Biochemist: Which surface of the target does this binder cover? The target is a protein-serine/threonine phosphatase from Bilateria, possibly a single domain, and its partner is a 67-residue minibinder.

Target: MTGYSNPKILNSRDTVTSNPATGTINEKPLLPPLQPQDINKKCLVIDLDETLVHSSFKPVKNPDFVIPVEIDGVEHQVYVLKRPYVDEFLAKVGEHFECILFTASLAKYADPVADLLDKKKVFRGRLFREACVFHKGNYVKDLSRLGRQLNQTLIIDNSPASYAFHPENAVPVTTWFDDPADTELLDILPSLEHLNGFQSIYDLYRPEEGPNSELLNHCSC

Starting binder: MKVKDLSKEQQFLFRAFYLGLKNLKKFSKYYTRTFKDDDFFSKEDIEELKKIYKNAKKYEKKFSKLL

Folding the sequences together gives this model.
């Protein structure tokens, strides 16, 4: 038994194998421990829908992907468009960050989309709706639950509600539907490079280094 | 007065508000175009979405001068 989740009842047995003081099993961070190749990399949490792709049940001309999704016993076709420069963007951030897909959508939709989108296997992990915290009507991506240091974690998401618990960790992007002239995924790369150069991403917000406006201004404009 | 002259917390709030205007503009334009020939929205709903787009565009321009 791989035994990671369960001593038998409390269990024990099986599980009792292996615990770093056993606390890790009981605390259930969302991500497994860092892989060796990602040691010393900051964690970059990336949203899927309206950030990297846009999907619709309504047929579109020239979709990039068409995904079958079963809902209540009925198979539906989901038509997916890729945001401009998404392949270049993923390749670039994959060189410098531990990239994690974190979406408020269901795995039955998002997993197949990620399989087709992420051909170079940039994402080290994928988190779906059940990993979100439902708070005041919104699915919030609680970065403190990841199992990564917050001062080494960034989130890219088009919805401020998604990062409501950690707004200072966000590199905001606008919502994308189908504009072929969109360049936002390229436009945020310099900000990601700049933030990656700090020992702590919170060093951007020190009084003598400038206000939060640089981060929000870059992404809000 | 510029947004950079506000407190740190007020700057976050303003920039989140401003991002919301940009997103509202994009949402209203997309839905107006995509659903104009669809039964999901009435003709009246489509006209309201066009008004929302015009206002979001207007206020985005107005408030961009504070950045």
């Amino acid at each position: 038994m791989t035994g990671y989740s369960n001593p038998k009842i409390l269990n024990s047995r099986d599980t009792v194998t292996s615990n770093p003081a056993t606390g890790t099993i009981n605390e259930k961070p969302l991500l497994p421990p860092l892989q060796p190749q990602d040691i010393n990399k900051k964690c970059l949490v990336i949203d899927l829908d309206e950030t990297l792709v846009h999907s619709s049940f309504k047929p579109v001309k020239n979709p990039d992907f068409v995904i079958p999704v079963e809902i209540d016993g009925v198979e539906h076709q989901v038509y997916v468009l890729k945001r401009p420069y998404v392949d270049e963007f993923l390749a670039k951030v994959g060189e410098h960050f531990e990239c994690i897909l974190f979406t408020a959508s269901l795995a039955k939709y998002a997993d197949p989309v990620a399989d087709l989108l992420d051909k170079k296997k940039v994402f080290r992990g994928r988190l779906f709706r059940e990993a979100c915290v439902f708070h005041k009507g919104n699915y919030v991506k609680d970065l403190s639950r990841l199992g990564r240091q917050l001062n080494q974690t960034l989130i890219i998401d088009n919805s401020p509600a998604s990062y409501a618990f950690h707004p200072e960790n966000a590199v905001p992007v606008t919502t994308w539907f189908d504009d072929p002239a969109d360049t936002e995924l390229l436009d945020i790369l310099p900000s990601l490079e700049h933030l990656n150069g700090f020992q702590s991403i919170y060093d951007l917000y020190r009084p003598e280094e400038g206000p939060n406006s640089e981060l929000l201004n870059h992404c809000s404009c | 007065m510029k947004v950079k002259d506000l407190s740190k917390e007020q700057q976050f709030l303003f920039r989140a508000f401003y991002l919301g205007l940009k997103n509202l503009k994009k949402f209203s334009k997309y839905y107006t175009r995509t659903f104009k020939d669809d039964d999901f929205f009435s003709k009246e709903d489509i006209e309201e979405l066009k008004k929302i787009y015009k206002n979001a565009k207007k206020y985005e321009k107005k408030f961009s001068k504070l950045l």

Structural biologist: The binder lays its first helix across target loops around P160 and from T174 to D182, reaching the target's H54 and K58 at one end and its C-terminal region at the other. All structures and binding effects here are computed, and none has been tested experimentally.

Biochemist: What does the first swap in the binder, D38M, do?

Structural biologist: It is predicted to diminish binding. D38, in a binder loop, forms a salt bridge with target K58. Methionine has no charge to offer, and the variant cannot be placed reliably. The starting binder remains the working design, the one each swap is made in and judged against.

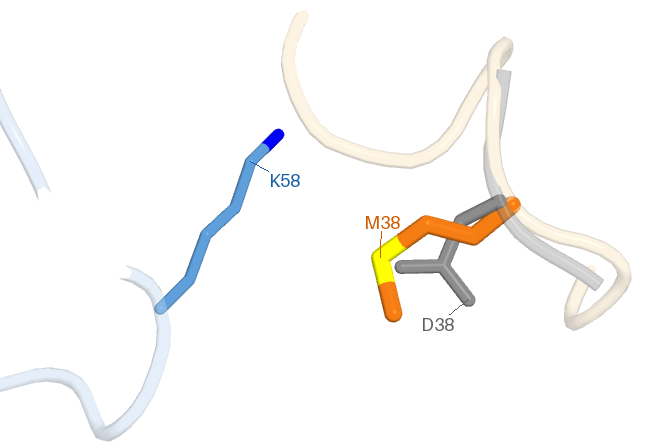
D38M, with the old side chain in gray, the new one in orange and target K58 in blue. These views use one predicted model apiece and draw its polar contacts as dashes; only those that persist from model to model count as bonds in the text.

Biochemist: And R33V, in the first helix?

Structural biologist: Predicted binding diminishes sharply. R33 pairs with target D178, a salt bridge that short, neutral valine cannot make, and no dependable complex emerges.

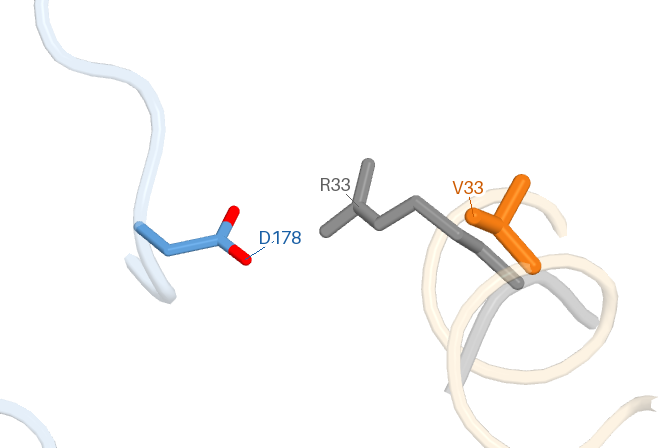
R33V overlaid on the earlier pose, beside target D178.

Biochemist: What about D38A?

Structural biologist: It is expected to diminish binding greatly, and the binder's position is uncertain. Alanine and methionine differ in size but both remove the negative charge, which suggests that the pairing with target K58 is what matters.

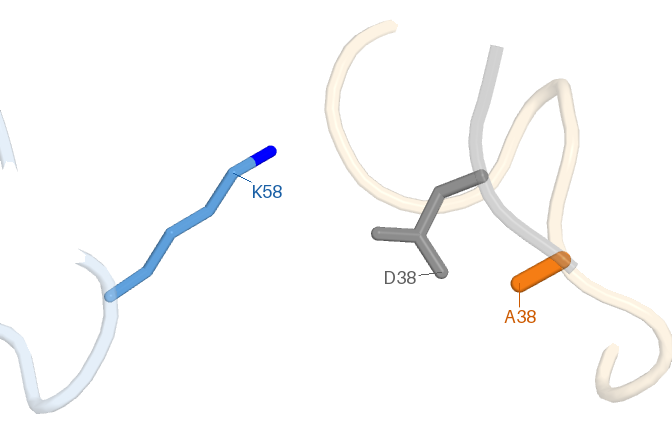
D38A beside target K58.

Biochemist: How does R15V fare?

Structural biologist: Modeled binding is much diminished. From the first helix, R15 rests against target L216 and N217. Valine probably lacks the reach, though the variant gives no trustworthy structure to confirm that.

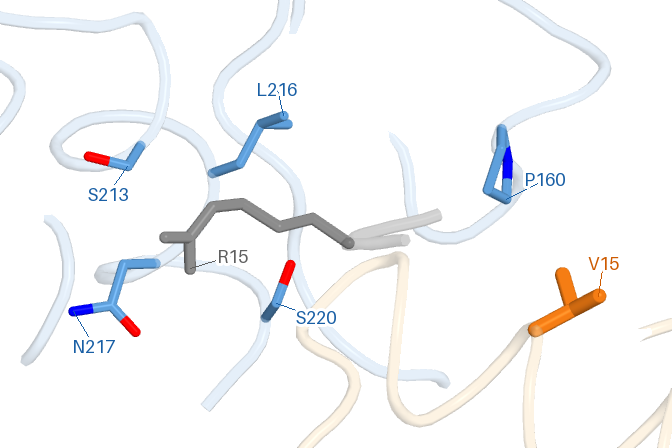
R15V on the earlier pose, with target P160, L216 and N217.

Biochemist: What happens with R33E?

Structural biologist: This swap is predicted to diminish binding severely. It puts a negative charge where arginine meets target D178, so attraction plausibly becomes repulsion. The binder finds no clear placement.

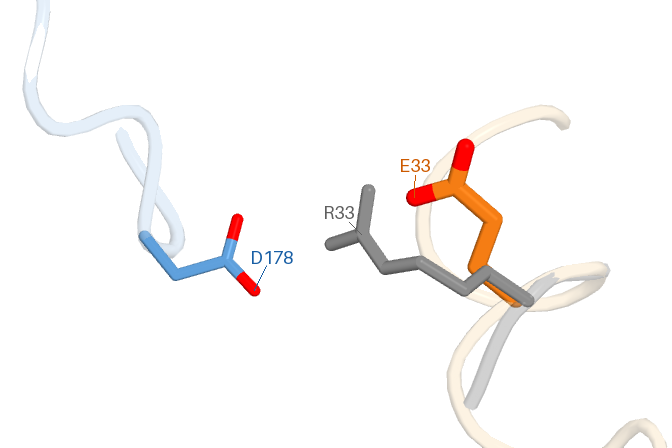
R33E on the earlier pose, near target D178.

Biochemist: And N23H, midway along the helix?

Structural biologist: Computed binding diminishes steeply. N23 hydrogen-bonds to the target backbone at N158 and T175, and to the T175 side chain. An amide can donate and accept hydrogen bonds in little space, and histidine's larger ring may not fit that geometry. Its own contacts are unresolved.

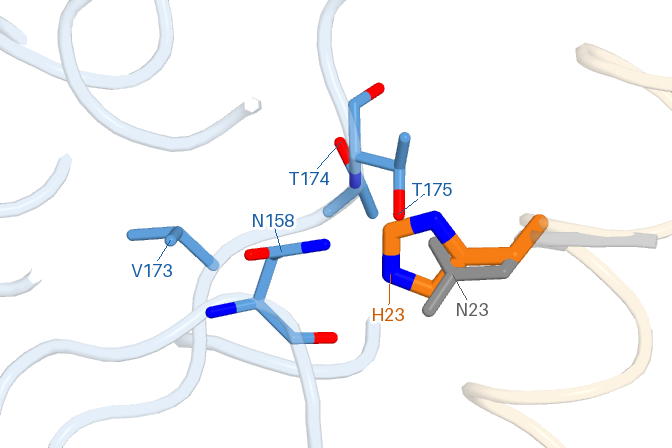
N23H on the earlier pose, among target N158, T174 and T175.

Biochemist: What does F12I bring?

Structural biologist: It is predicted to boost binding, and it enters the working design. F12, early in the helix, has no consistent target contact, whereas isoleucine nestles against target P167 and E168. The binder shifts, and its R15 gains hydrogen bonds to target Y205 and the backbone of A170. The smaller, branched side chain may let the helix seat better.

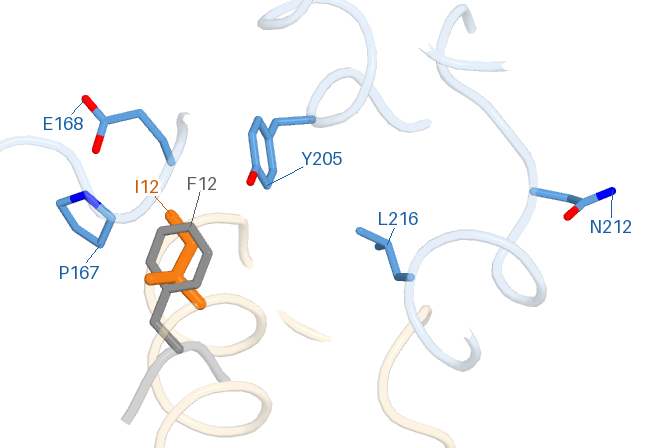
F12I with target P167, E168 and Y205.

Biochemist: With I12 in place, what does K8E do?

Structural biologist: It greatly diminishes predicted binding. K8, near the start of the helix, lies against target Y205. Glutamate shortens the side chain and reverses its charge, but no salt bridge is lost and the new placement is unreliable, so the contacts don't explain so large an effect.

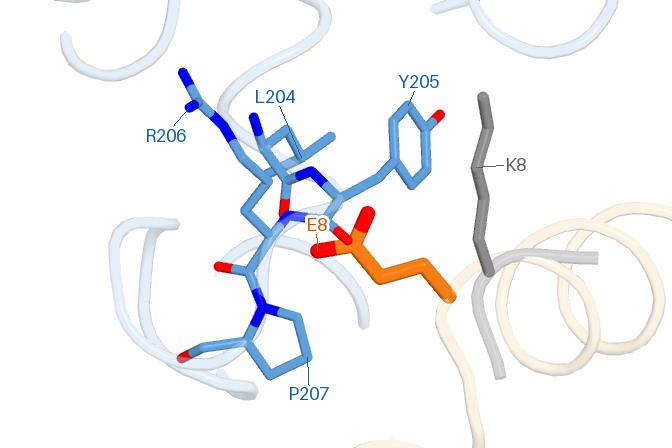
K8E on the earlier pose, near target Y205 and R206.

Biochemist: How about L19D?

Structural biologist: Binding is expected to diminish drastically, with no credible complex to inspect. In the working design, L19 projects from the helix onto target P160, P172 and T174. Burying a carboxylate against those proline rings would probably be costly.

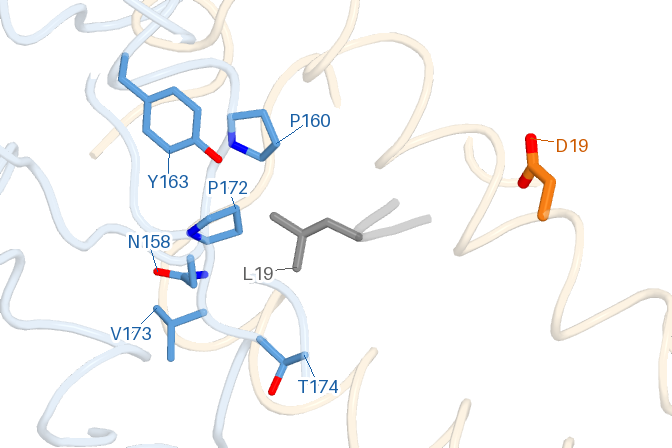
L19D on the earlier pose, with target P160, P172 and T174.

Biochemist: And Y30I?

Structural biologist: The prediction is for much diminished binding. Y30, farther along the helix, hydrogen-bonds to target H54 and leans on target F177. Isoleucine removes both hydroxyl and ring and leaves the docking uncertain, so this round cannot separate their roles.

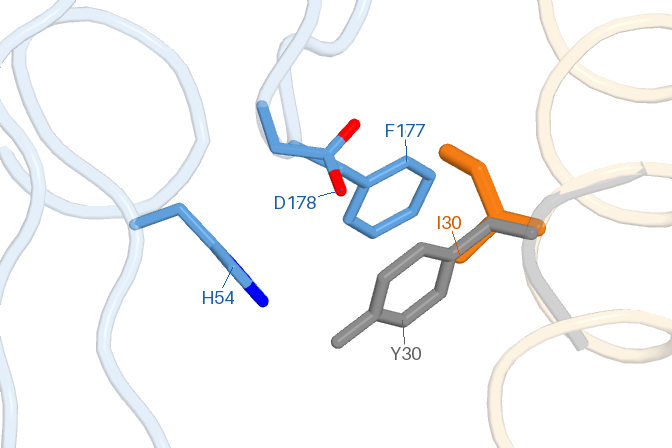
Y30I on the earlier pose, with target H54, F177 and D178.

Biochemist: What comes of A16D?

Structural biologist: It is predicted to boost binding greatly, and joins I12 in the working design. Alanine at this helix position makes no lasting contact, while aspartate reaches target P160 and Y163 and hydrogen-bonds to the tyrosine. A carboxylate is a good acceptor for a tyrosine hydroxyl, which may be why aspartate suits position 16 but not 19. Elsewhere, binder N23 and T34 settle against target T175 and K58 respectively, while binder R15 loses its hydrogen bond to target Y205.

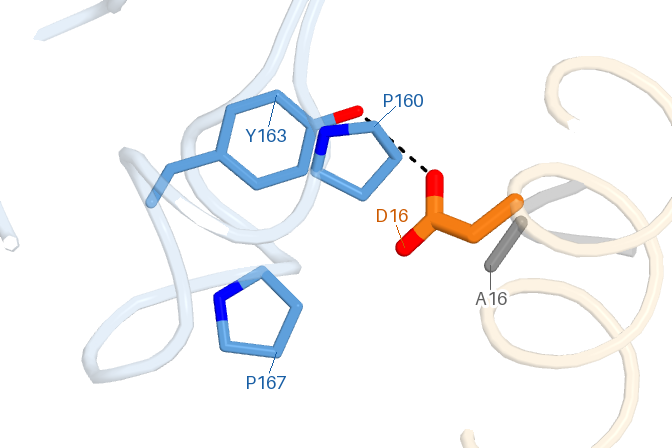
A16D with target P160, Y163 and P167.

Biochemist: What does Y30F do?

Structural biologist: It diminishes modeled binding sharply. Tyrosine here touches target H54, F177 and D178 and hydrogen-bonds to H54. Without the hydroxyl, the binder moves, phenylalanine lands on target P160, A161 and A164, and binder T34 leaves target K58. Together with Y30I, this suggests that the hydrogen bond helps hold the helix in register.

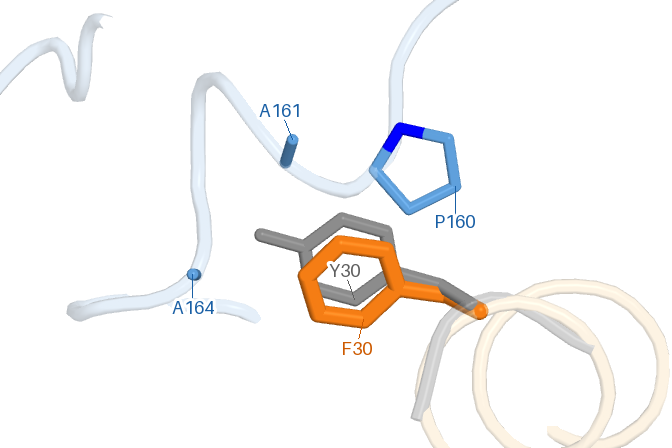
Y30F with the old binder laid onto the new pose, beside target P160, A161 and A164.

Biochemist: And F27A?

Structural biologist: Predicted binding gets a boost, so the working design takes A27 too. Both side chains touch target F177 from the helix, and binder K26 gains a salt bridge with target E184. Removing bulk may let the neighboring lysine settle more favorably.

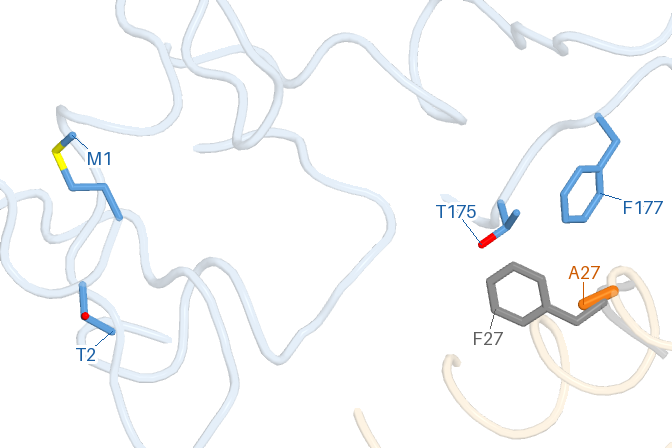
F27A near target T175 and F177.

Biochemist: How does R15Y turn out?

Structural biologist: It is predicted to diminish binding heavily, with no well-defined complex. By this round, R15 hydrogen-bonds to the target backbone at P167 and A170 and lies along target P172, L216 and C219. Neither tyrosine nor valine has arginine's flexible reach and array of hydrogen-bond donors, a likely reason for both outcomes.

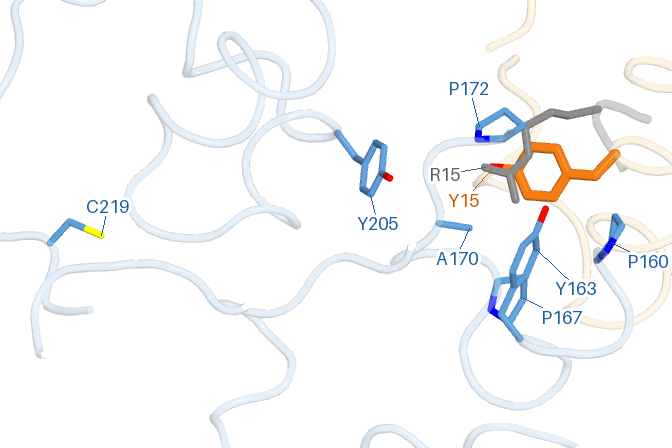
R15Y among target P167, A170, P172 and C219.

Biochemist: What about K8I?

Structural biologist: Expected binding is essentially unchanged, and the working design keeps lysine. Isoleucine gives up the hydrogen bond K8 now makes to the backbone of target Y205, yet still rests on that residue. A positive charge thus seems dispensable, and glutamate's trouble may be its negative charge or poorer packing.

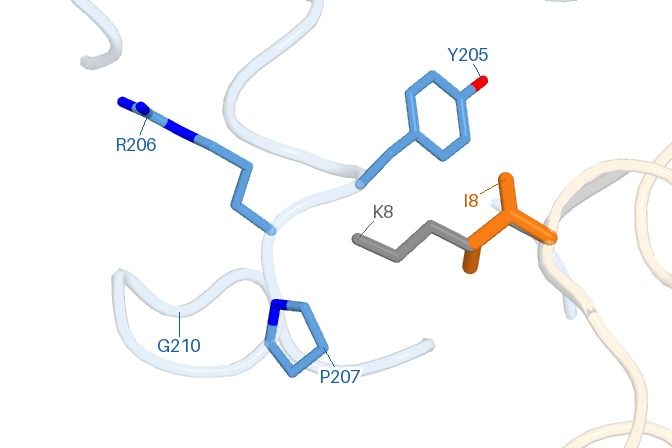
K8I beside target Y205, R206 and P207.

Biochemist: And N23G?

Structural biologist: Computed binding is greatly diminished, and the binder's placement is in doubt. Glycine removes the amide that engages target N158 and T175, and may also loosen the helix. Since histidine is disfavored too, the site seems to need asparagine's particular size and bonding pattern.

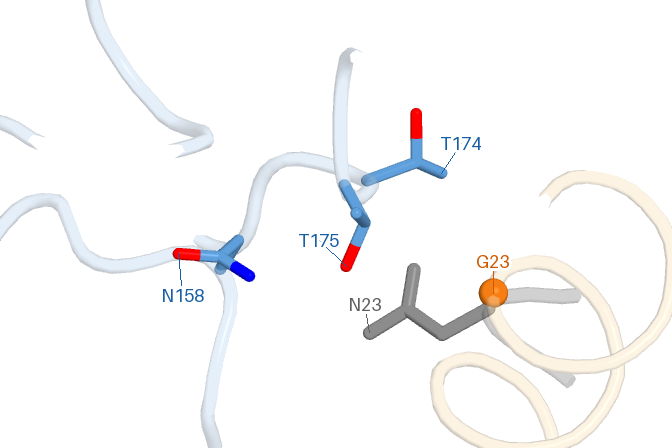
N23G on the earlier pose, with target N158, T174 and T175.

Biochemist: Which design comes out best overall?

Structural biologist: The one carrying F12I, A16D and F27A. Together they are predicted to boost binding greatly over the start, and the interface is modeled with confidence.

Final binder: MKVKDLSKEQQILFRDFYLGLKNLKKASKYYTRTFKDDDFFSKEDIEELKKIYKNAKKYEKKFSKLL

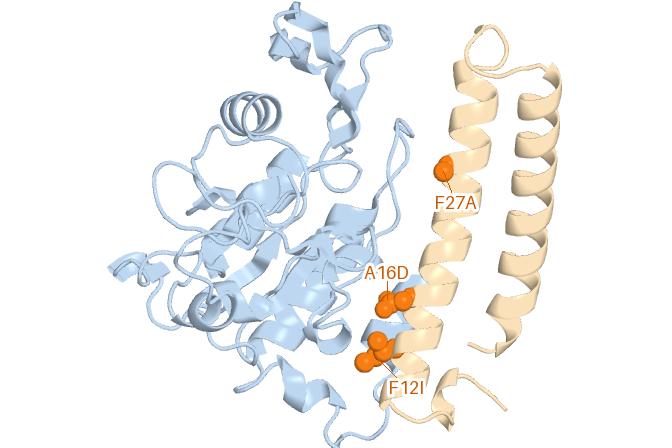
The final complex, with the target in pale blue, the binder in pale orange and the side chains from F12I, A16D and F27A as orange spheres.

Biochemist: So what does this target want from a binder?

Structural biologist: The predictions favor a helix that combines well-placed polar groups with modest nonpolar side chains. Binder R15 and N23 bond to the target's backbone, D16 to its Y163, and Y30 to its H54. Charges should be complementary, with binder R33 facing target D178 and binder D38 facing target K58. Binder K26 likewise meets target D182 and E184, though no swap tests it.

For packing, they favor isoleucine at binder position 12, leucine at 19 and alanine at 27, with either lysine or isoleucine at 8. They argue against phenylalanine at 12 or 27, acidic residues at 8 or 19, losing the native charge at 33 or 38, replacing R15 or N23, and removing the hydroxyl of Y30.